Scientist: The target is a stress-response A/B barrel domain-containing protein from Micrococcales, and the binder is a nanobody.

Target sequence: MIAHVAVFTFGPEMTEERTEALAVELRAMALRIPSIKRYTAGPNLRMRPGGADFGVVAVLEDQAGIDAYLDSPDHVDLVTTSIAPFLVQRQAVQVELPDDWAPLWEG

Starting nanobody: EVQLQESGGGLVQAGGSLRLSCAASGRTDSIYVMGWFRQAPGKEREFVAEIYWSSGRTYYADSVKGRFTISRDNAKNTVYLQMNSLKPEDTAVYYCAAILGARDRGVYWGQGTQVTVSS

Folding the sequences together gives this model.
Amino acid sequence: MIAHVAVFTFGPEMTEERTEALAVELRAMALRIPSIKRYTAGPNLRMRPGGADFGVVAVLEDQAGIDAYLDSPDHVDLVTTSIAPFLVQRQAVQVELPDDWAPLWEG
Amino acid sequence: EVQLQESGGGLVQAGGSLRLSCAASGRTDSIYVMGWFRQAPGKEREFVAEIYWSSGRTYYADSVKGRFTISRDNAKNTVYLQMNSLKPEDTAVYYCAAILGARDRGVYWGQGTQVTVSS
Repeated sequence: MIAHVAVFTFGPEMTEERTEALAVELRAMALRIPSIKRYTAGPNLRMRPGGADFGVVAVLEDQAGIDAYLDSPDHVDLVTTSIAPFLVQRQAVQVELPDDWAPLWEG
Repeated sequence: EVQLQESGGGLVQAGGSLRLSCAASGRTDSIYVMGWFRQAPGKEREFVAEIYWSSGRTYYADSVKGRFTISRDNAKNTVYLQMNSLKPEDTAVYYCAAILGARDRGVYWGQGTQVTVSS
């Protein structure tokens, strides 16, 4: 399993309303993409100072799943309409996850 | 905080039609998206259709395009799935789902309704 983690920093035109809409749109989009096994997206909770404005965590099985997600027309359209116009910085990483990933003390 | 109740499932012959309903109750003023998923025995849950609550924008899985229509009645907090030209491959438990605003991170699910398409 692969975790795709992306973080975004936005300019001032990215209002709280637009941020909320983006989070919902991303989760709704993810439900339409069969390769996505788990998904979450939302604004930085700001539990520590600094960092990006918004984050996405997607869990996929393999390279084909990553490509099906990132190259999906739904994803490309959402990035183009709701992310790119407001984007200052994007960073992303793919991290390996164990197939039986469980709580450390219960697994 | 949102409860979903499906109805309208049943047994139907191939080529027939069914209409599913899903009524939402609770914090319904926060609904952004409602939709339908299905799960056949031994298979993973799959997306069927969804509708955006405010705009009415819709999405469909390729396997149901042209045969299924999702619609909503905002006054009744209800979403419908009109299923036409049913095939045995459509046999599954159909689940209603709702997505609320960004501060609510979950997907809310109904209990499911069985649709069985006999050949």

Where is the site?

Colleague: It spans the target's helical residues E20, V24, E25, R27, A28, L31 and R32, and its strand residues K37 and T40 through P43. Numbering is sequential along each chain, with no antibody scheme. All structures and binding outcomes here are computed predictions, not measurements.

Scientist: Start with G101→F in the nanobody's CDR3. Is predicted binding stronger or weaker?

Colleague: Neither; about equal. Glycine grazes target V24 and R27, while phenylalanine rests against A21 and V24. Binder A102 loses its packing with target E20, perhaps cancelling any gain. The starting design stays.

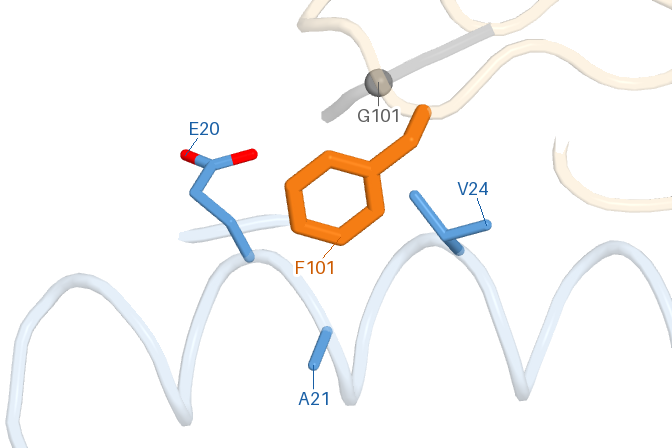
G101→F near target E20, A21 and V24, with the old side chain gray, the new one orange and target residues blue. Here and below, any dashes link polar atoms that lie close in one sampled model; the discussion ignores those that don't recur across predictions.

Scientist: Is binding preserved with A102→R + R105→T, also in CDR3?

Colleague: Yes, essentially preserved in the prediction. Position 102 trades packing against target E20 for a backbone hydrogen bond to it, and T105 removes a positive charge beside target R27. Both sound useful, yet the pair brings no advantage and isn't kept.

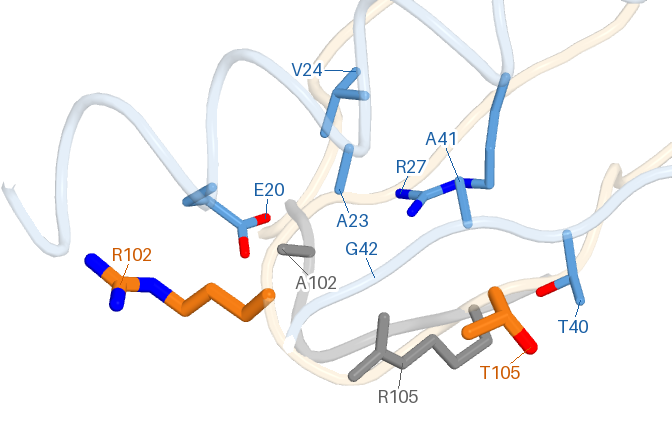
A102→R + R105→T near target E20, V24, R27 and T40 through G42.

Scientist: Rate Y52→F in CDR2: helps, hurts, or neutral?

Colleague: It helps predicted binding, giving the best design so far. The ring still lies against target E25 but loses its hydrogen bond to it. Possibly that bond doesn't repay the cost of stripping water from the hydroxyl.

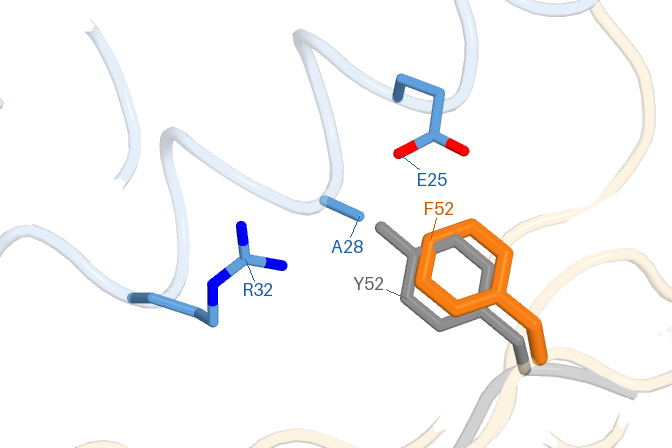
Y52→F beside target E25, A28 and R32.

Scientist: Now add Y32→K in CDR1. Keep or toss?

Colleague: Keep; modelled binding improves. Both side chains lean on target V24, so the contacts don't explain it. Lysine's positive charge may suit the nearby acidic target residue E20.

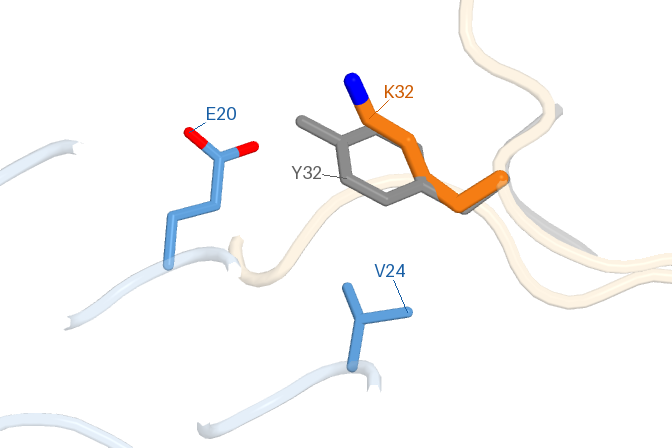
Y32→K with target E20 and V24.

Scientist: Next door is V33→L. Stronger or weaker?

Colleague: Far weaker, by prediction, so valine stays. It lightly touches target V24 and A28, whereas leucine brushes only A28. That small difference hardly explains the drop; the longer side chain may disturb the nanobody's own packing.

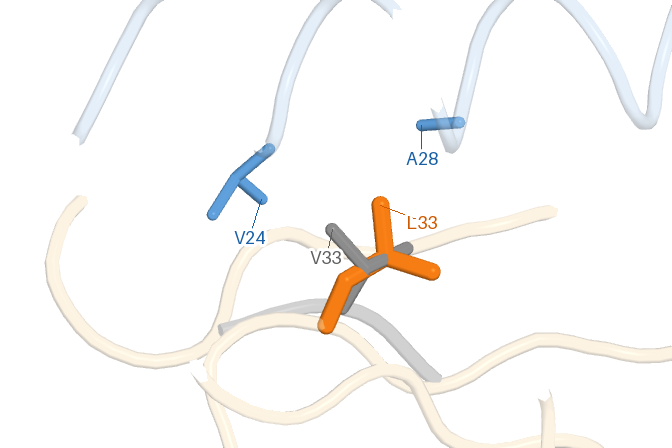
V33→L with target V24 and A28.

Scientist: Does the CDR2 mutant E50→V preserve binding?

Colleague: No, it's predicted to be reduced, and E50 stays. Glutamate packs against target R32 and forms a salt bridge with it, while valine scarcely reaches it. Losing that charge pair probably outweighs binder F52's new contact with target A28.

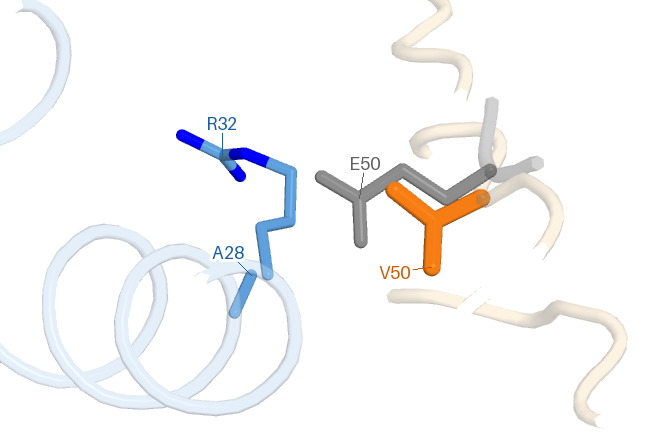
E50→V near target A28 and R32.

Scientist: How does I99→L + G106→N in CDR3 rate?

Colleague: It helps in the model, and both substitutions join the best design so far. Leucine covers target R27, A28 and L31, as isoleucine does. N106 turns a glancing contact with R27 into a backbone hydrogen bond, though binder R105 now brings its like charge near R27. This mutant alone can't divide the credit.

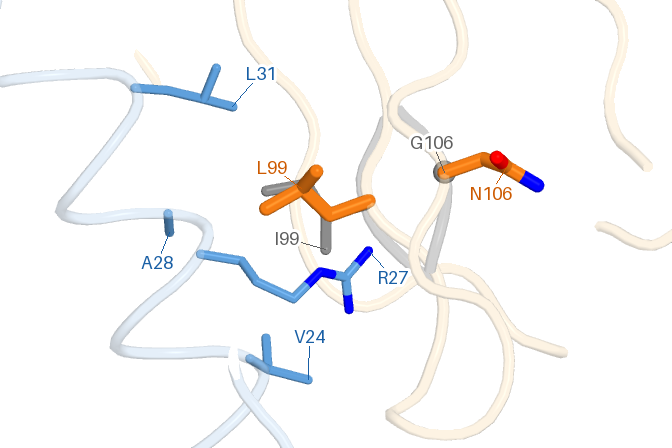
I99→L + G106→N with target V24, R27, A28 and L31.

Scientist: Y59→F in CDR2: keep or toss, binding-wise?

Colleague: Either; predicted binding is unaffected, so tyrosine stays. Both rings lie against target R32, suggesting the hydroxyl is dispensable. Binder R105's charge also moves away from target R27, without evident benefit.

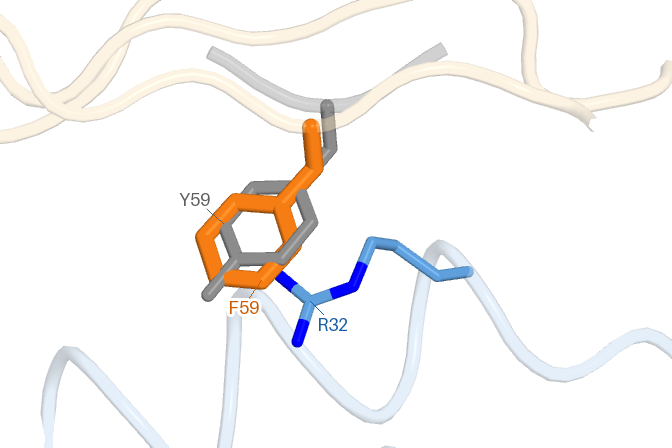
Y59→F beside target R32.

Scientist: Pick the word for V107→T in CDR3: stronger or weaker?

Colleague: Neither; the prediction is about equal, and valine remains. Threonine is similarly shaped but more polar, and valine's packing against target L31 fades to a light touch. That particular contact seems to contribute little.

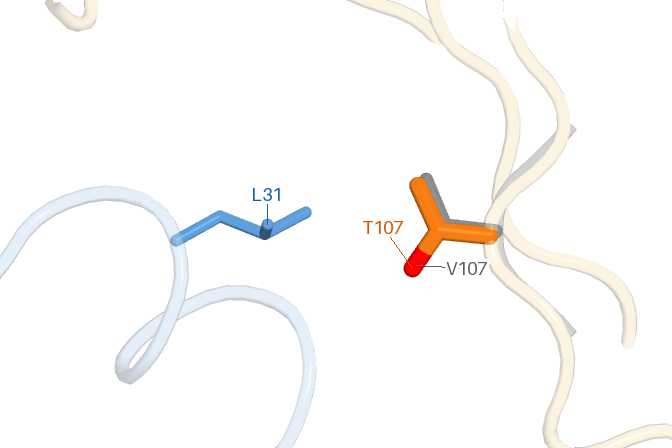
V107→T beside target L31.

Scientist: Does binding hold up with L99→Y?

Colleague: No, it's predicted to fall sharply. Leucine nestles against target R27, A28 and L31, but tyrosine only skims the first two. Binder L100 loses its backbone hydrogen bond to R27, and binder R105's charge moves away. The bulky ring probably displaces the loop.

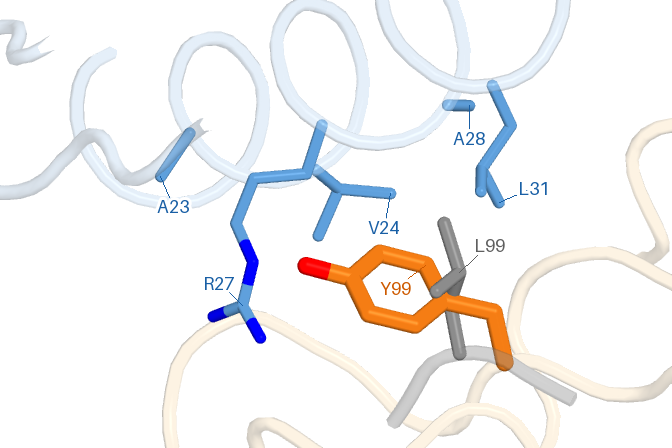
L99→Y among target A23, V24, R27, A28 and L31.

Scientist: And L99→T: helps, hurts, or neutral?

Colleague: It hurts badly in the model, so leucine stays. Of leucine's three contacts, only a faint one with target L31 survives. Threonine is probably too short and polar to cover this greasy patch.

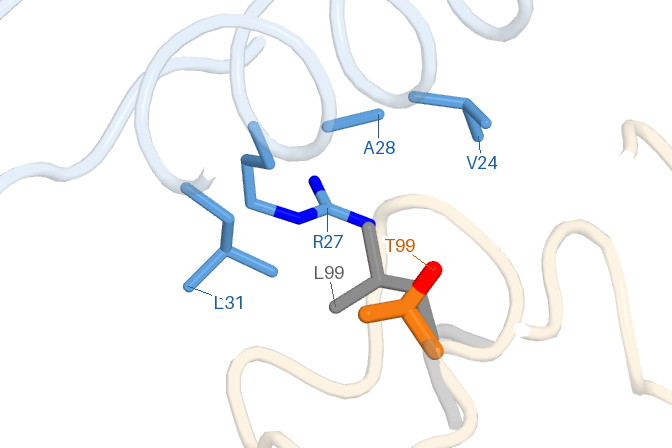
L99→T among target V24, R27, A28 and L31.

Scientist: Keep or toss R103→G in CDR3?

Colleague: Either; expected binding is unaffected, and it isn't carried forward. Arginine has no lasting contact with the target, and glycine merely grazes target E20, so there seems little to lose or gain.

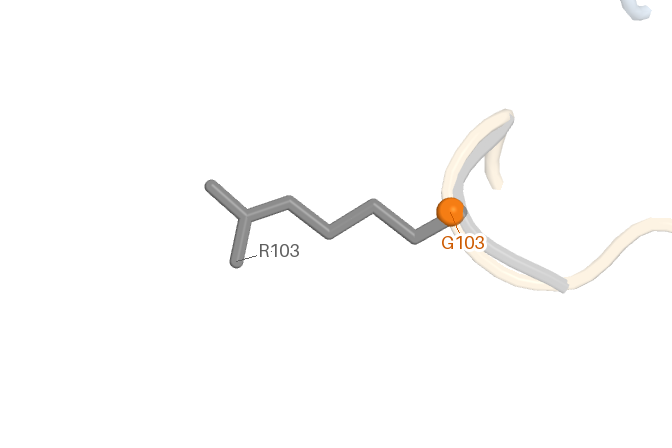
R103→G, with no target residue close enough to be drawn.

Scientist: Is the L99→I + A102→S mutant stronger or weaker?

Colleague: Neither; computed binding is about equal, so the pair isn't adopted. Isoleucine retains the packing against target R27, A28 and L31. Serine hydrogen-bonds to target E20, which alanine only brushes, but water may satisfy those groups just as well.

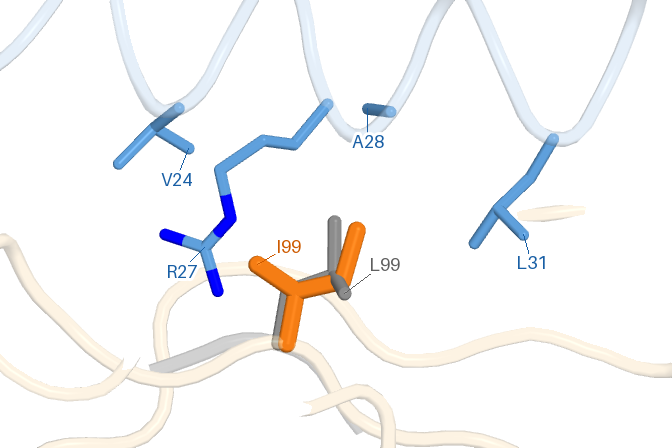
L99→I with target V24, R27, A28 and L31.

Scientist: Is binding preserved with R57→Y in CDR2?

Colleague: No, predicted binding is reduced, so arginine stays. It forms a salt bridge with target E25, whereas tyrosine finds no steady partner. The missing charge pair is the likely cause, even with binder R105's charge no longer close to target R27.

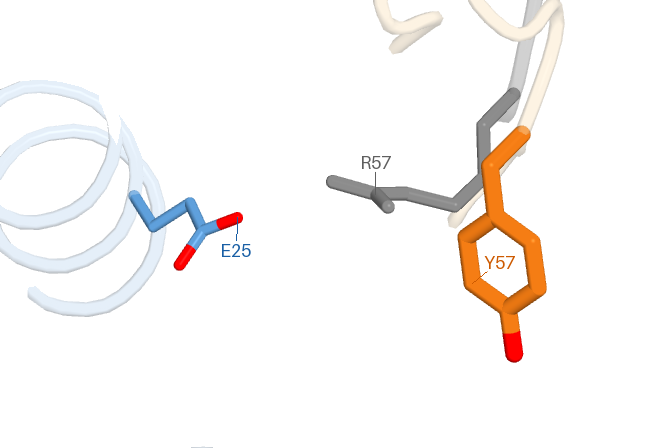
R57→Y near target E25.

Scientist: Rate E50→D.

Colleague: Neutral in the prediction, and glutamate remains. The shorter aspartate gives up packing against target R32 but keeps the salt bridge, while binder Y59 gains contact with target D74. Set beside the valine mutant, this suggests charge matters more than length here.

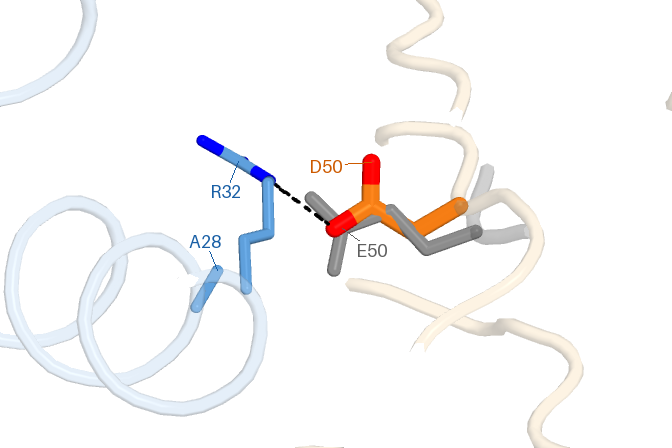
E50→D near target A28 and R32.

Scientist: L99→I by itself: keep or toss?

Colleague: Either; modelled binding is unaffected, so leucine stays. Both cover target R27, A28 and L31, though binder R105's charge moves away from R27 with isoleucine. Since this undoes half of I99→L + G106→N at no apparent cost, N106 probably accounts for that earlier gain.

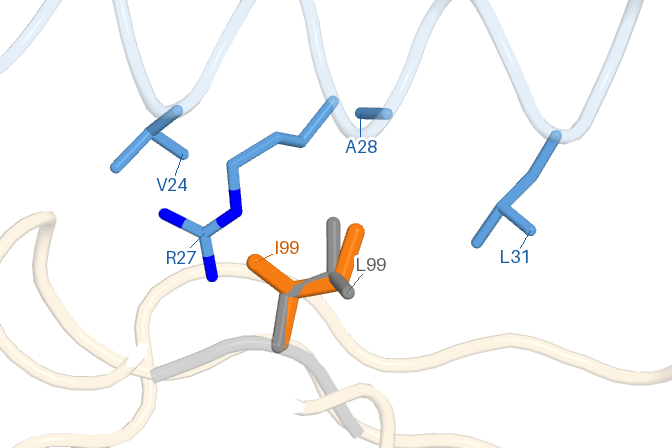
L99→I among target V24, R27, A28 and L31.

Scientist: Stronger or weaker with Y59→H?

Colleague: Neither, by prediction, and tyrosine remains. Histidine rests against target R32, as tyrosine and phenylalanine do. A flat ring seems sufficient there, although these mutants don't show whether one is necessary.

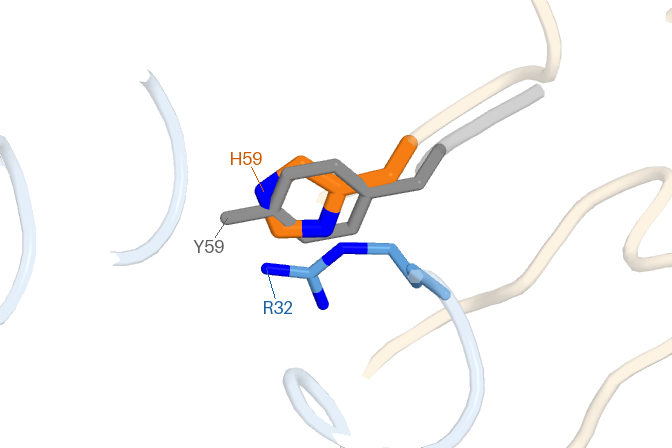
Y59→H beside target R32.

Scientist: Does L99→F preserve binding?

Colleague: No, it's greatly reduced in the model, so leucine stays. Phenylalanine keeps leucine's contacts and adds target V24. However, binder L100 loses its backbone hydrogen bond to target R27, while binder R105 gains one and moves its charge away. As with tyrosine, the ring appears to rearrange the loop, and extra contact doesn't compensate.

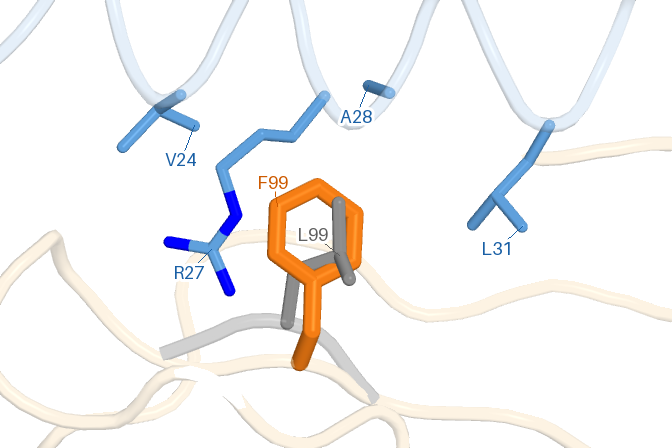
L99→F among target V24, R27, A28 and L31.

Scientist: Take V33→L again, now alongside L99 and N106. Helps, hurts, or neutral?

Colleague: It hurts predicted binding, so valine stays. Leucine again loses the light touch on target V24 and only brushes A28. Binder K32 gains a salt bridge with target E20, yet the mutant still fares worse. The contacts leave the cause unclear.

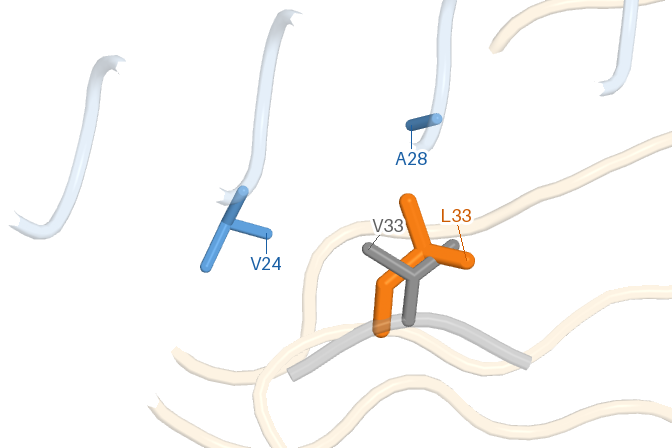
V33→L near target V24 and A28.

Scientist: Which design is best overall?

Colleague: The one carrying Y32→K + Y52→F + I99→L + G106→N. It is predicted to bind far better than the start, with a confidently modelled interface.

Final nanobody: EVQLQESGGGLVQAGGSLRLSCAASGRTDSIKVMGWFRQAPGKEREFVAEIFWSSGRTYYADSVKGRFTISRDNAKNTVYLQMNSLKPEDTAVYYCAALLGARDRNVYWGQGTQVTVSS

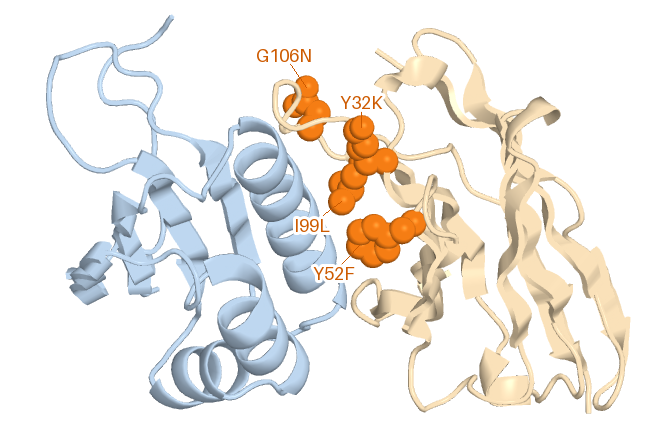
The whole final complex, with the target pale blue, the binder pale orange and side chains that differ from the start as orange spheres.

Scientist: So what does this target want from a binder?

Colleague: The predictions favor a snug hydrophobic center with complementary charges beside it. Binder position 99 wants leucine or isoleucine against target R27, A28 and L31. Around it, binder L100, D104 and N106 hold R27 through backbone hydrogen bonds, while framework F37 and F47 rest against target L31 and R32, respectively.

For charge pairing, they favor glutamate or aspartate at binder position 50, facing target R32, and arginine at 57, facing target E25. Lysine at binder position 32 and phenylalanine at 52 each do better than tyrosine. Binder positions 59, 101, 102, 103, 105 and 107 tolerate the substitutions tried.

They disfavor aromatic rings or threonine at binder position 99, leucine in place of V33, and the loss of either salt bridge. An added contact or hydrogen bond does not by itself promise better predicted binding.